The target was lactoylglutathione lyase from Lactococcus, possibly a single domain of it. Its sequence: MITLNVNSLVNAEIFWKTLGLEDEIALNEAPESVPQNLAVEVKHLKEIYDKVVDLGLALSPITATADHRQLFSFVGPEGNLFILIEQEQK

The site comprised several strands and an adjoining loop, and the binder was a nanobody with this starting sequence: DVQLVESGGGSVQAGGSLRLSCAASGKTSSLLARGWFRQAPGKEREGVAAGFIDLPVTYYADSVKGRFTVSLDNAENTVYLQMNSLKPEDTALYYCAATSKASFNDGNPNDYNYWGQGTQVTVSS

The predicted pose of the binder on its target:
Amino acid sequence: MITLNVNSLVNAEIFWKTLGLEDEIALNEAPESVPQNLAVEVKHLKEIYDKVVDLGLALSPITATADHRQLFSFVGPEGNLFILIEQEQK
Amino acid sequence: DVQLVESGGGSVQAGGSLRLSCAASGKTSSLLARGWFRQAPGKEREGVAAGFIDLPVTYYADSVKGRFTVSLDNAENTVYLQMNSLKPEDTALYYCAATSKASFNDGNPNDYNYWGQGTQVTVSS
């Protein structure tokens, strides 16, 4: 689980809960944090993609890694760039 | 199971340029990002520049923005660092790094699990 430094803990908690990803990222309140590029492994990538679209956020199309995992990126609160990568399923 | 080999380091006067190369071999299809880190004597290893393999997403440390350019050649499994307008404070051991972790911050050396042995860059005033 990676840690995201945020200027506003309350807004970040609401945002990640809205995406259903509150268990995939640890939040740390750090005033004056600067935007970061973070990759996050997720389940059910397409469902999250649809939620990000419904929120009106800037996002990339879904593409795939060389080992065929789906991913997309979006710009989240505070200007962080998130890359969501679907967990490999057997 | 991934090996990284850096090349291109050396000595140059301030204002000069160098181009670093890093070839990867082994199980490279699992890699998600590749980049460059550096460590000066007495300092912690720090991120310099990095790129995602499958997205046009790059990281640059503020101290190198506008001077350094990272580029990836996925067909050759090679990442490059073009370093222009070099300053004495750029003197460091430069490491190529890669990560297969699916959760990572691209500028954080602790999130990279493959490392080269390093190549020295020395910039004299």

Residues are numbered sequentially along each chain, without an antibody scheme. All structures, and every gain, loss or tie reported here, were computed rather than measured. Each variant was built on, and compared with, the best design so far, called the incumbent.

The first variant put methionine in place of Phe104, a CDR3 residue that lay against target Ala39 and paired with it backbone to backbone. This sequence was predicted to bind far more loosely. Methionine kept both interactions, so the contacts did not explain the loss, though a flexible chain may have filled the space less well than a flat ring.

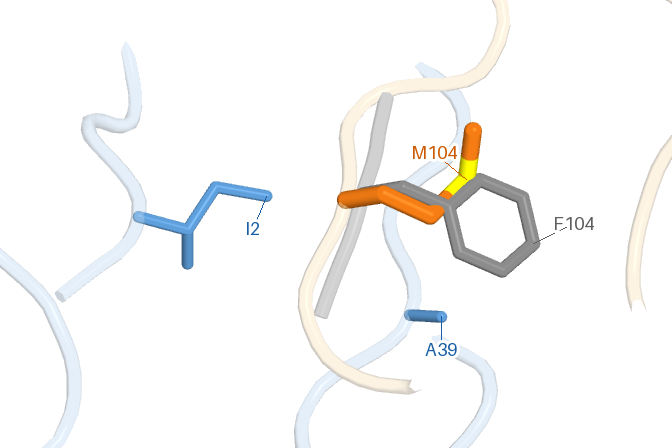
Methionine in place of Phe104 near target Ile2 and Ala39, with the old side chain gray, the new one orange and target residues blue. Here and below, any dashes link polar atoms that lie close in one sampled model; the text follows the consensus of the predictions, so the two can differ.

Next came methionine in place of CDR3 Ser103, which hydrogen-bonded to the backbone of target Glu41. The modelled grip loosened. Methionine reached target Met1, Ile2, Val40 and Glu41 but gave up the hydrogen bond, and the added packing apparently did not compensate.

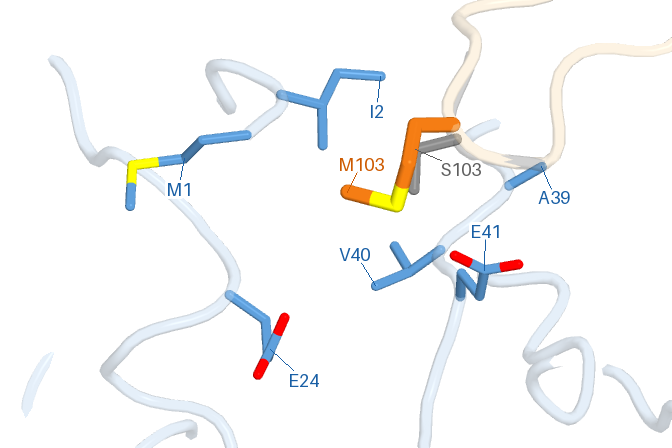
Methionine in place of Ser103, with target Met1, Ile2, Glu24 and Ala39 to Glu41.

Alanine in place of Ser103 removed the hydroxyl that met the target's Glu41 backbone. The computed effect on binding was strongly unfavorable. Alanine touched target Ile2, but the hydrogen bond was gone and binder Leu32 left target Thr65. Small size alone seemed insufficient here.

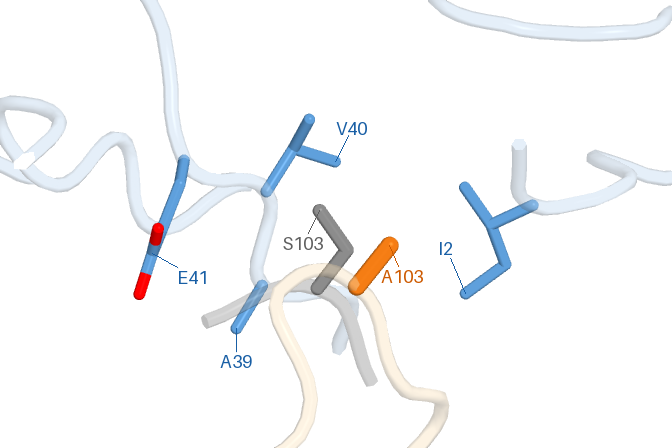
Alanine in place of Ser103, with target Ile2 and Ala39 to Glu41.

In CDR2, proline went in place of Asp54, which rested against target Thr65. The nanobody became a much looser predicted partner and could not be placed reliably on the target. Proline restricts the backbone and lacks an amide hydrogen, so it may have distorted the loop.

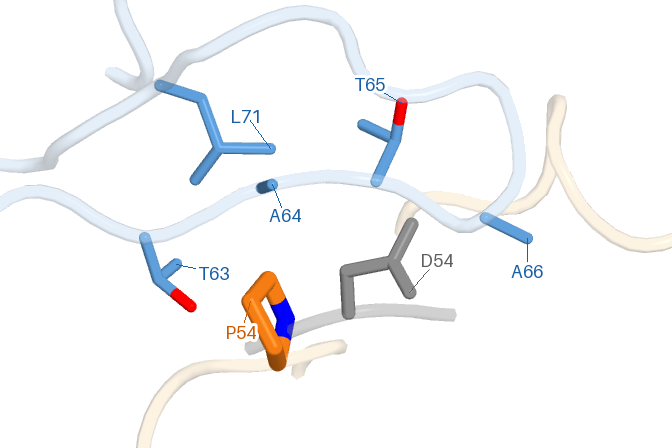
Proline in place of Asp54, with target Thr63 to Ala66 and Leu71.

Tyrosine in place of Phe104 added a hydroxyl to the ring beside target Ala39. Predicted binding was far weaker. The Ala39 interactions survived, but neighbors shifted: binder Phe52 moved from target Ala39 to Leu71, binder Val57 moved from target Asn37 to Ile83, and binder Asn105 lost its hydrogen bond to target Gln36. There was probably little room for the hydroxyl.

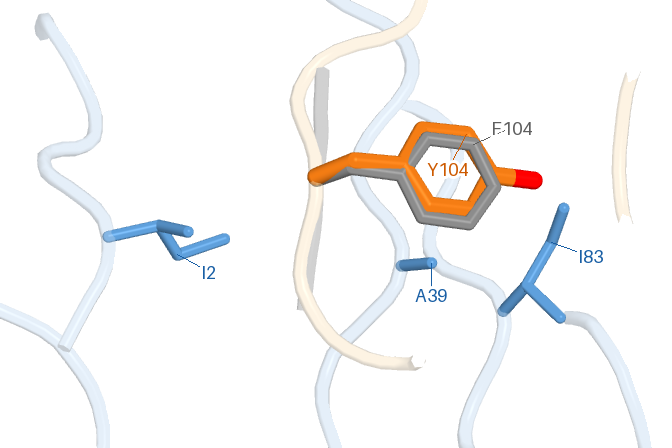
Tyrosine in place of Phe104, with target Ile2, Ala39 and Ile83.

Another variant had isoleucine in place of Phe104, again at the Ala39 contact. Its computed grip loosened sharply, and no dependable binding geometry emerged. Alongside methionine and tyrosine, this suggested a need for phenylalanine's particular shape.

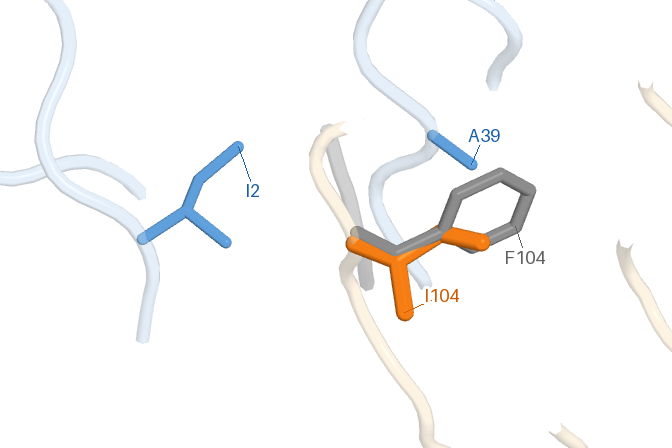
Isoleucine in place of Phe104, with target Ile2 and Ala39.

In CDR1, methionine went in place of Leu32, which leaned on target Thr65. The prediction was favorable, and this variant became the incumbent. Met32 only grazed target Ile85, while binder Ala102 lost its backbone pairing with target Glu41, so the contacts left the gain unexplained.

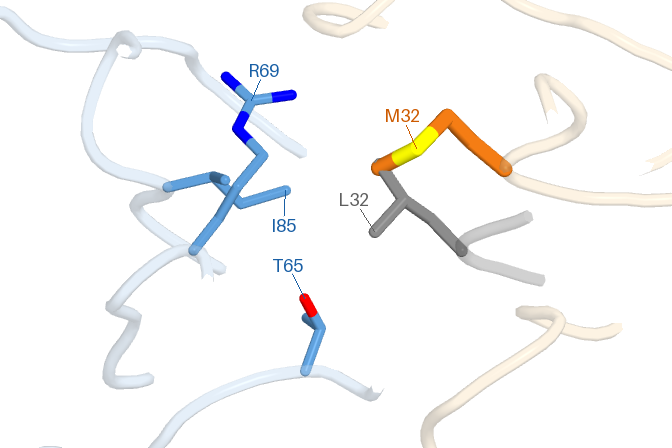
Methionine in place of Leu32, with target Thr65, Arg69 and Ile85.

Tryptophan in place of Phe52 enlarged a CDR2 ring that sat against target Ala39 and Ile83. The result was a tighter predicted partner and the new incumbent. Trp52 kept those contacts and added target Asn37 and Leu38, its broader ring probably covering more of the strand that CDR3 paired with.

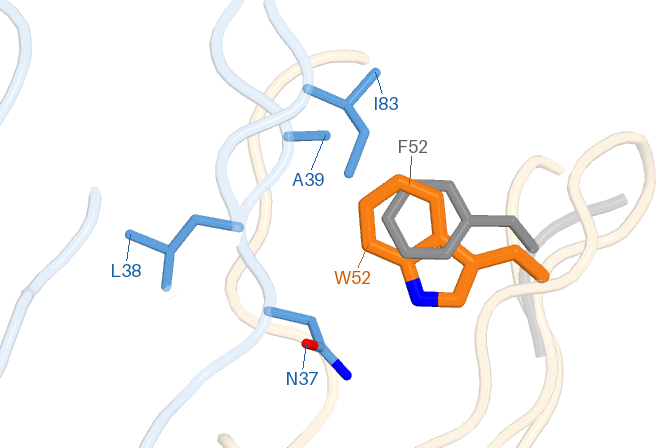
Tryptophan in place of Phe52, with target Asn37, Leu38, Ala39 and Ile83.

One variant combined lysine in place of Ser103 with valine in place of Phe104. The serine by then touched target Ile2 as well as bonding to Glu41, and the phenylalanine still met Ala39. This sequence was expected to bind far more loosely, and its position on the target was uncertain. Either substitution could have been responsible, since both positions had been sensitive.

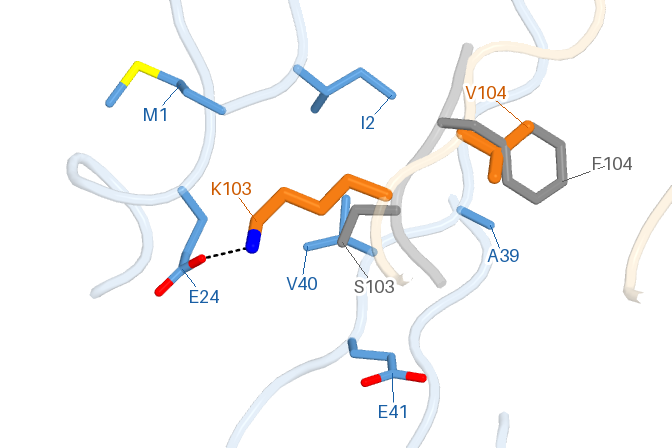
Lysine and valine in place of Ser103 and Phe104, with target Met1, Ile2, Glu24 and Ala39 to Glu41.

Lysine in place of Asp106 reversed the charge of a CDR3 residue that held target Asn37 through backbone pairing, side-chain hydrogen bonding and packing. The modelled grip loosened greatly, with no trustworthy placement. A long, positive side chain presumably could not reproduce aspartate's close polar fit.

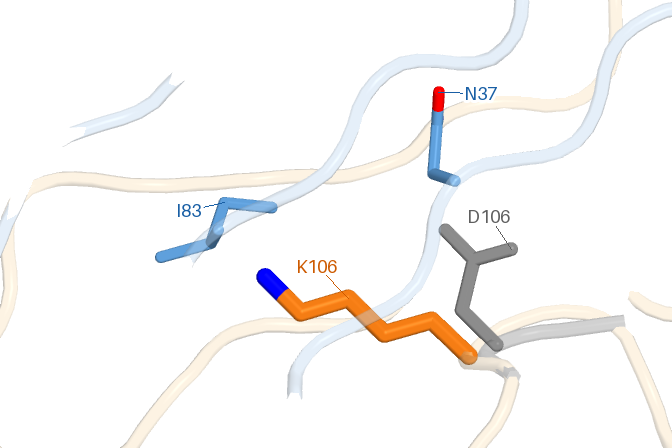
Lysine in place of Asp106, with target Asn37 and Ile83.

Serine was tried in place of CDR3 Asn105, which hydrogen-bonded to target Gln36 and the Thr3 backbone and lay against Leu38. The computed effect was unfavorable. Serine kept Gln36 and Leu38, and binder Asp106 gained a bond to the target's Asn37 backbone, but the Thr3 link disappeared. Serine was probably too short to bridge both target segments.

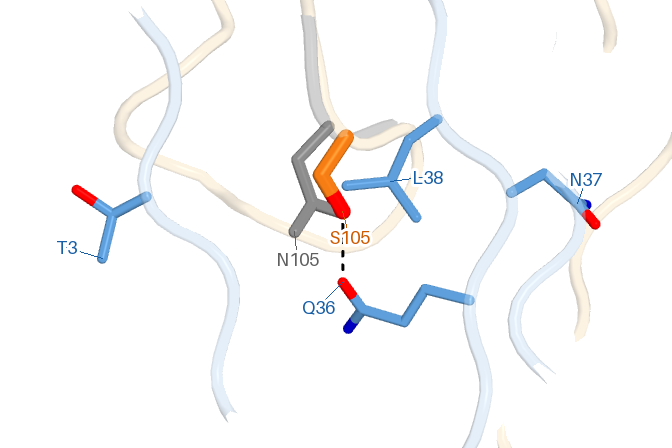
Serine in place of Asn105, with target Thr3, Gln36, Asn37 and Leu38.

The next variant restored phenylalanine in place of Trp52, which spanned target Asn37 to Ala39 and Ile83, and put alanine in place of Ser103, beside target Ile2 and Glu41. It made a much looser predicted partner. Position 52 lost Asn37 and Leu38, position 103 lost its hydrogen bond, and binder Asn105 released target Thr3, although binder Asp54 gained a bond to the target's Ala66 backbone. Earlier single substitutions suggested that both changes contributed.

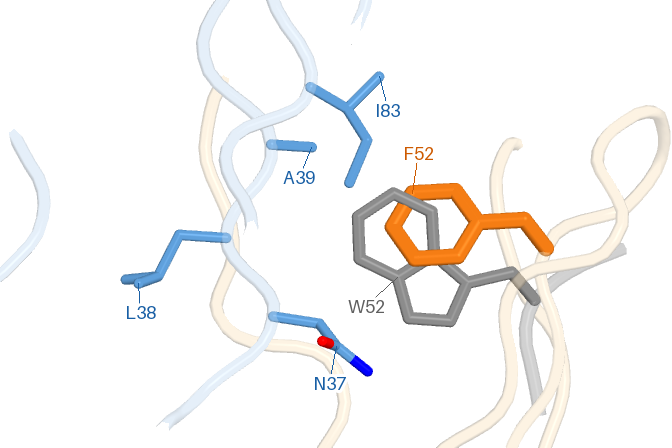
Phenylalanine in place of Trp52, with target Asn37, Leu38, Ala39 and Ile83.

Methionine in place of Tyr59, a CDR2 residue that brushed target Asn37, came with isoleucine in place of Ala102, a CDR3 residue against target Glu41. This sequence was predicted to bind more tightly and became the incumbent. Met59 settled against target Pro35, Ile102 stayed on Glu41, and binder Asp106 gained a hydrogen bond to the target's Asn37 backbone. Better nonpolar packing at the edges was a plausible cause, but neither substitution was tested alone.

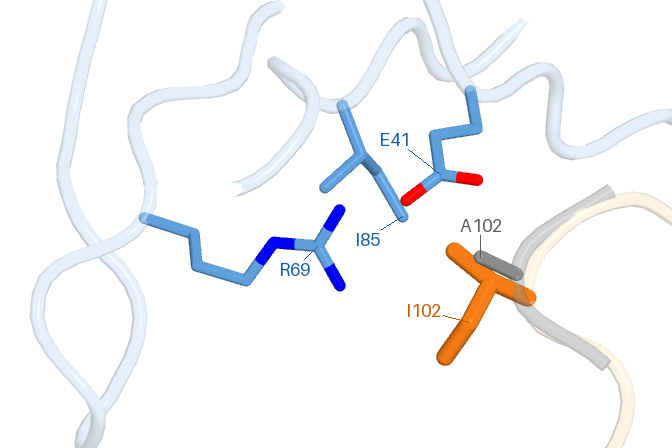
Isoleucine in place of Ala102, with target Glu41, Arg69 and Ile85.

Histidine in place of Ser103 brought a polar ring to the contact with target Ile2 and Glu41. The computed grip loosened markedly. Histidine kept both interactions, touched target Val40 and bonded to the target's Glu24 backbone, so the contacts did not account for the drop. The position may have needed a side chain both small and able to hydrogen-bond.

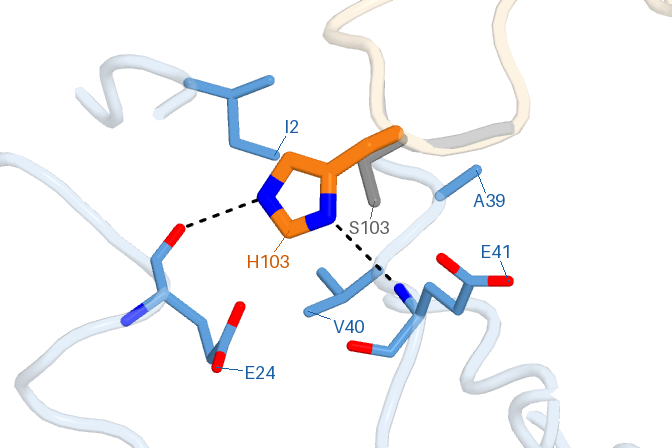
Histidine in place of Ser103, with target Ile2, Glu24 and Ala39 to Glu41.

Leucine in place of Asn105 was paired with serine in place of Asp106, altering the residues that engaged target Thr3 and Gln36 to Leu38. The predicted effect was strongly unfavorable, and the complex could not be modelled with confidence. Disruption of their hydrogen-bond network was a likely cause, though the blame could not be divided.

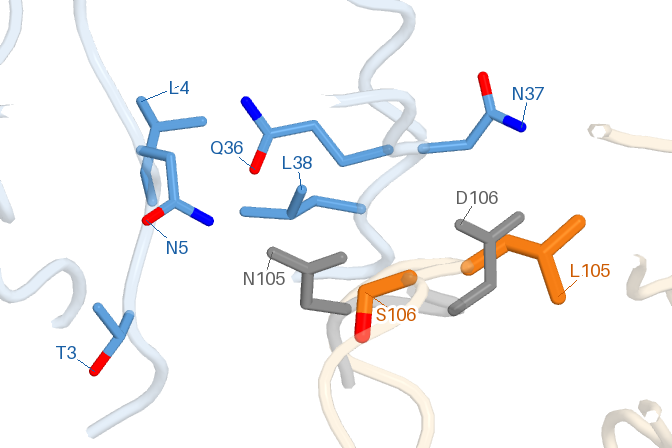
Leucine and serine in place of Asn105 and Asp106, laid onto the earlier design's pose, with target Thr3 to Asn5 and Gln36 to Leu38.

Tyrosine went in place of CDR2 Thr58, whose backbone hydrogen-bonded to target Asn37. The nanobody remained an essentially unchanged partner in the prediction, and the incumbent stayed. The bond persisted, presumably because it did not depend on the side chain.

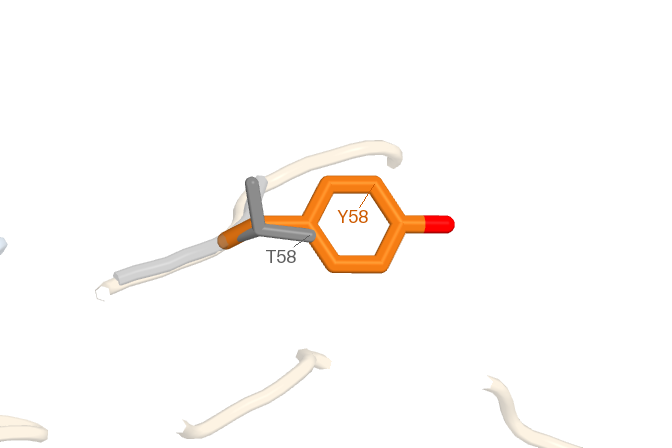
Tyrosine in place of Thr58, with no target residue close enough to draw.

Glutamate in place of Asp106 kept the charge but lengthened the side chain holding target Asn37. Modelled binding was far looser. Most Asn37 interactions remained, but the side-chain bond to its backbone vanished. Binder Trp52, Met59 and Ser103 lost touch with target Asn37, Pro35 and Ile2 respectively, while binder Ile102 gained target Arg69 and Ile85. The extra length probably nudged the whole interface.

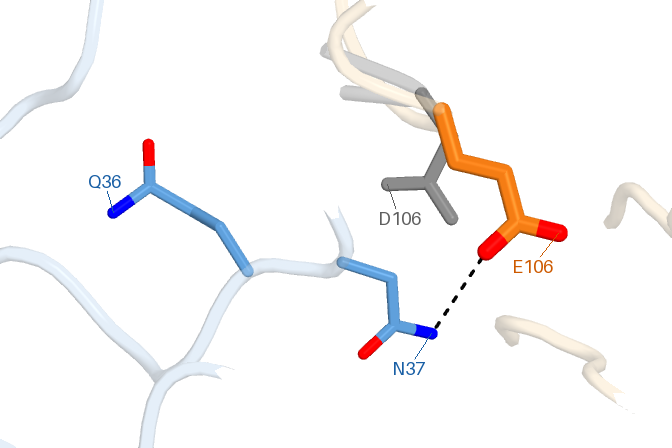
Glutamate in place of Asp106, with target Gln36 and Asn37.

Serine was put in place of Asp111, a CDR3 residue that only skimmed target Ile2. The predicted grip loosened. Ser111 made no consistent target contact, and binder Ser103 lost Ile2, hinting that the aspartate helped shape the loop.

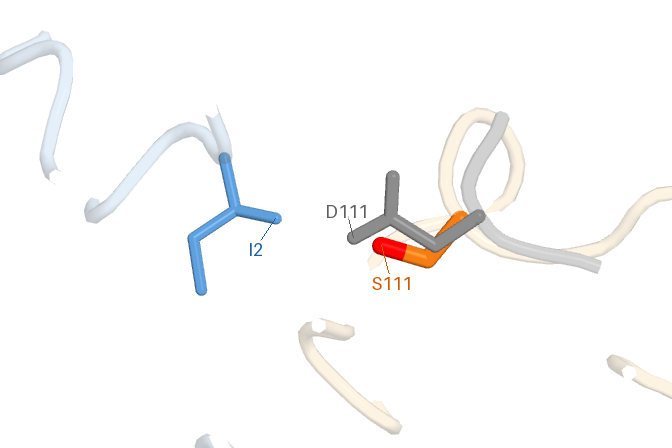
Serine in place of Asp111, with target Ile2.

The best design carried Met32, Trp52, Met59 and Ile102. It was predicted to bind far better than the start, with a confidently modelled interface. Its sequence: DVQLVESGGGSVQAGGSLRLSCAASGKTSSLMARGWFRQAPGKEREGVAAGWIDLPVTMYADSVKGRFTVSLDNAENTVYLQMNSLKPEDTALYYCAATSKISFNDGNPNDYNYWGQGTQVTVSS

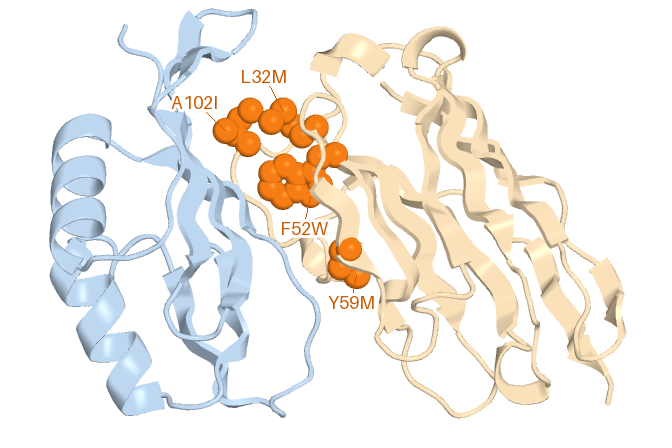
The whole final complex, with the target pale blue, the binder pale orange and side chains differing from the start as orange spheres.

The predictions favored a binder whose CDR3 ran along target Asn37 to Glu41, with backbone pairing at Asn37 and Ala39 and closely fitted side chains. That meant a small hydroxyl at 103 for the Glu41 backbone, a plain phenyl ring at 104 over Ala39, an amide at 105 bridging Thr3 and Gln36, and a short carboxylate at 106 for Asn37. Every replacement in this stretch was disfavored, even conservative ones and ones that added contacts.

Predicted gains lay around that core: a broad aromatic at binder position 52 covering target Asn37 to Ala39 and Ile83, methionine at 32 for unclear reasons, and nonpolar residues at 59 and 102, supported only as a pair. Binder Leu55 and Val57, never varied, covered target Ile83 and Leu81, while position 58 contributed its backbone and tolerated tyrosine. Beyond the core, the predictions argued against proline at 54 and against exchanging Asp111 for serine.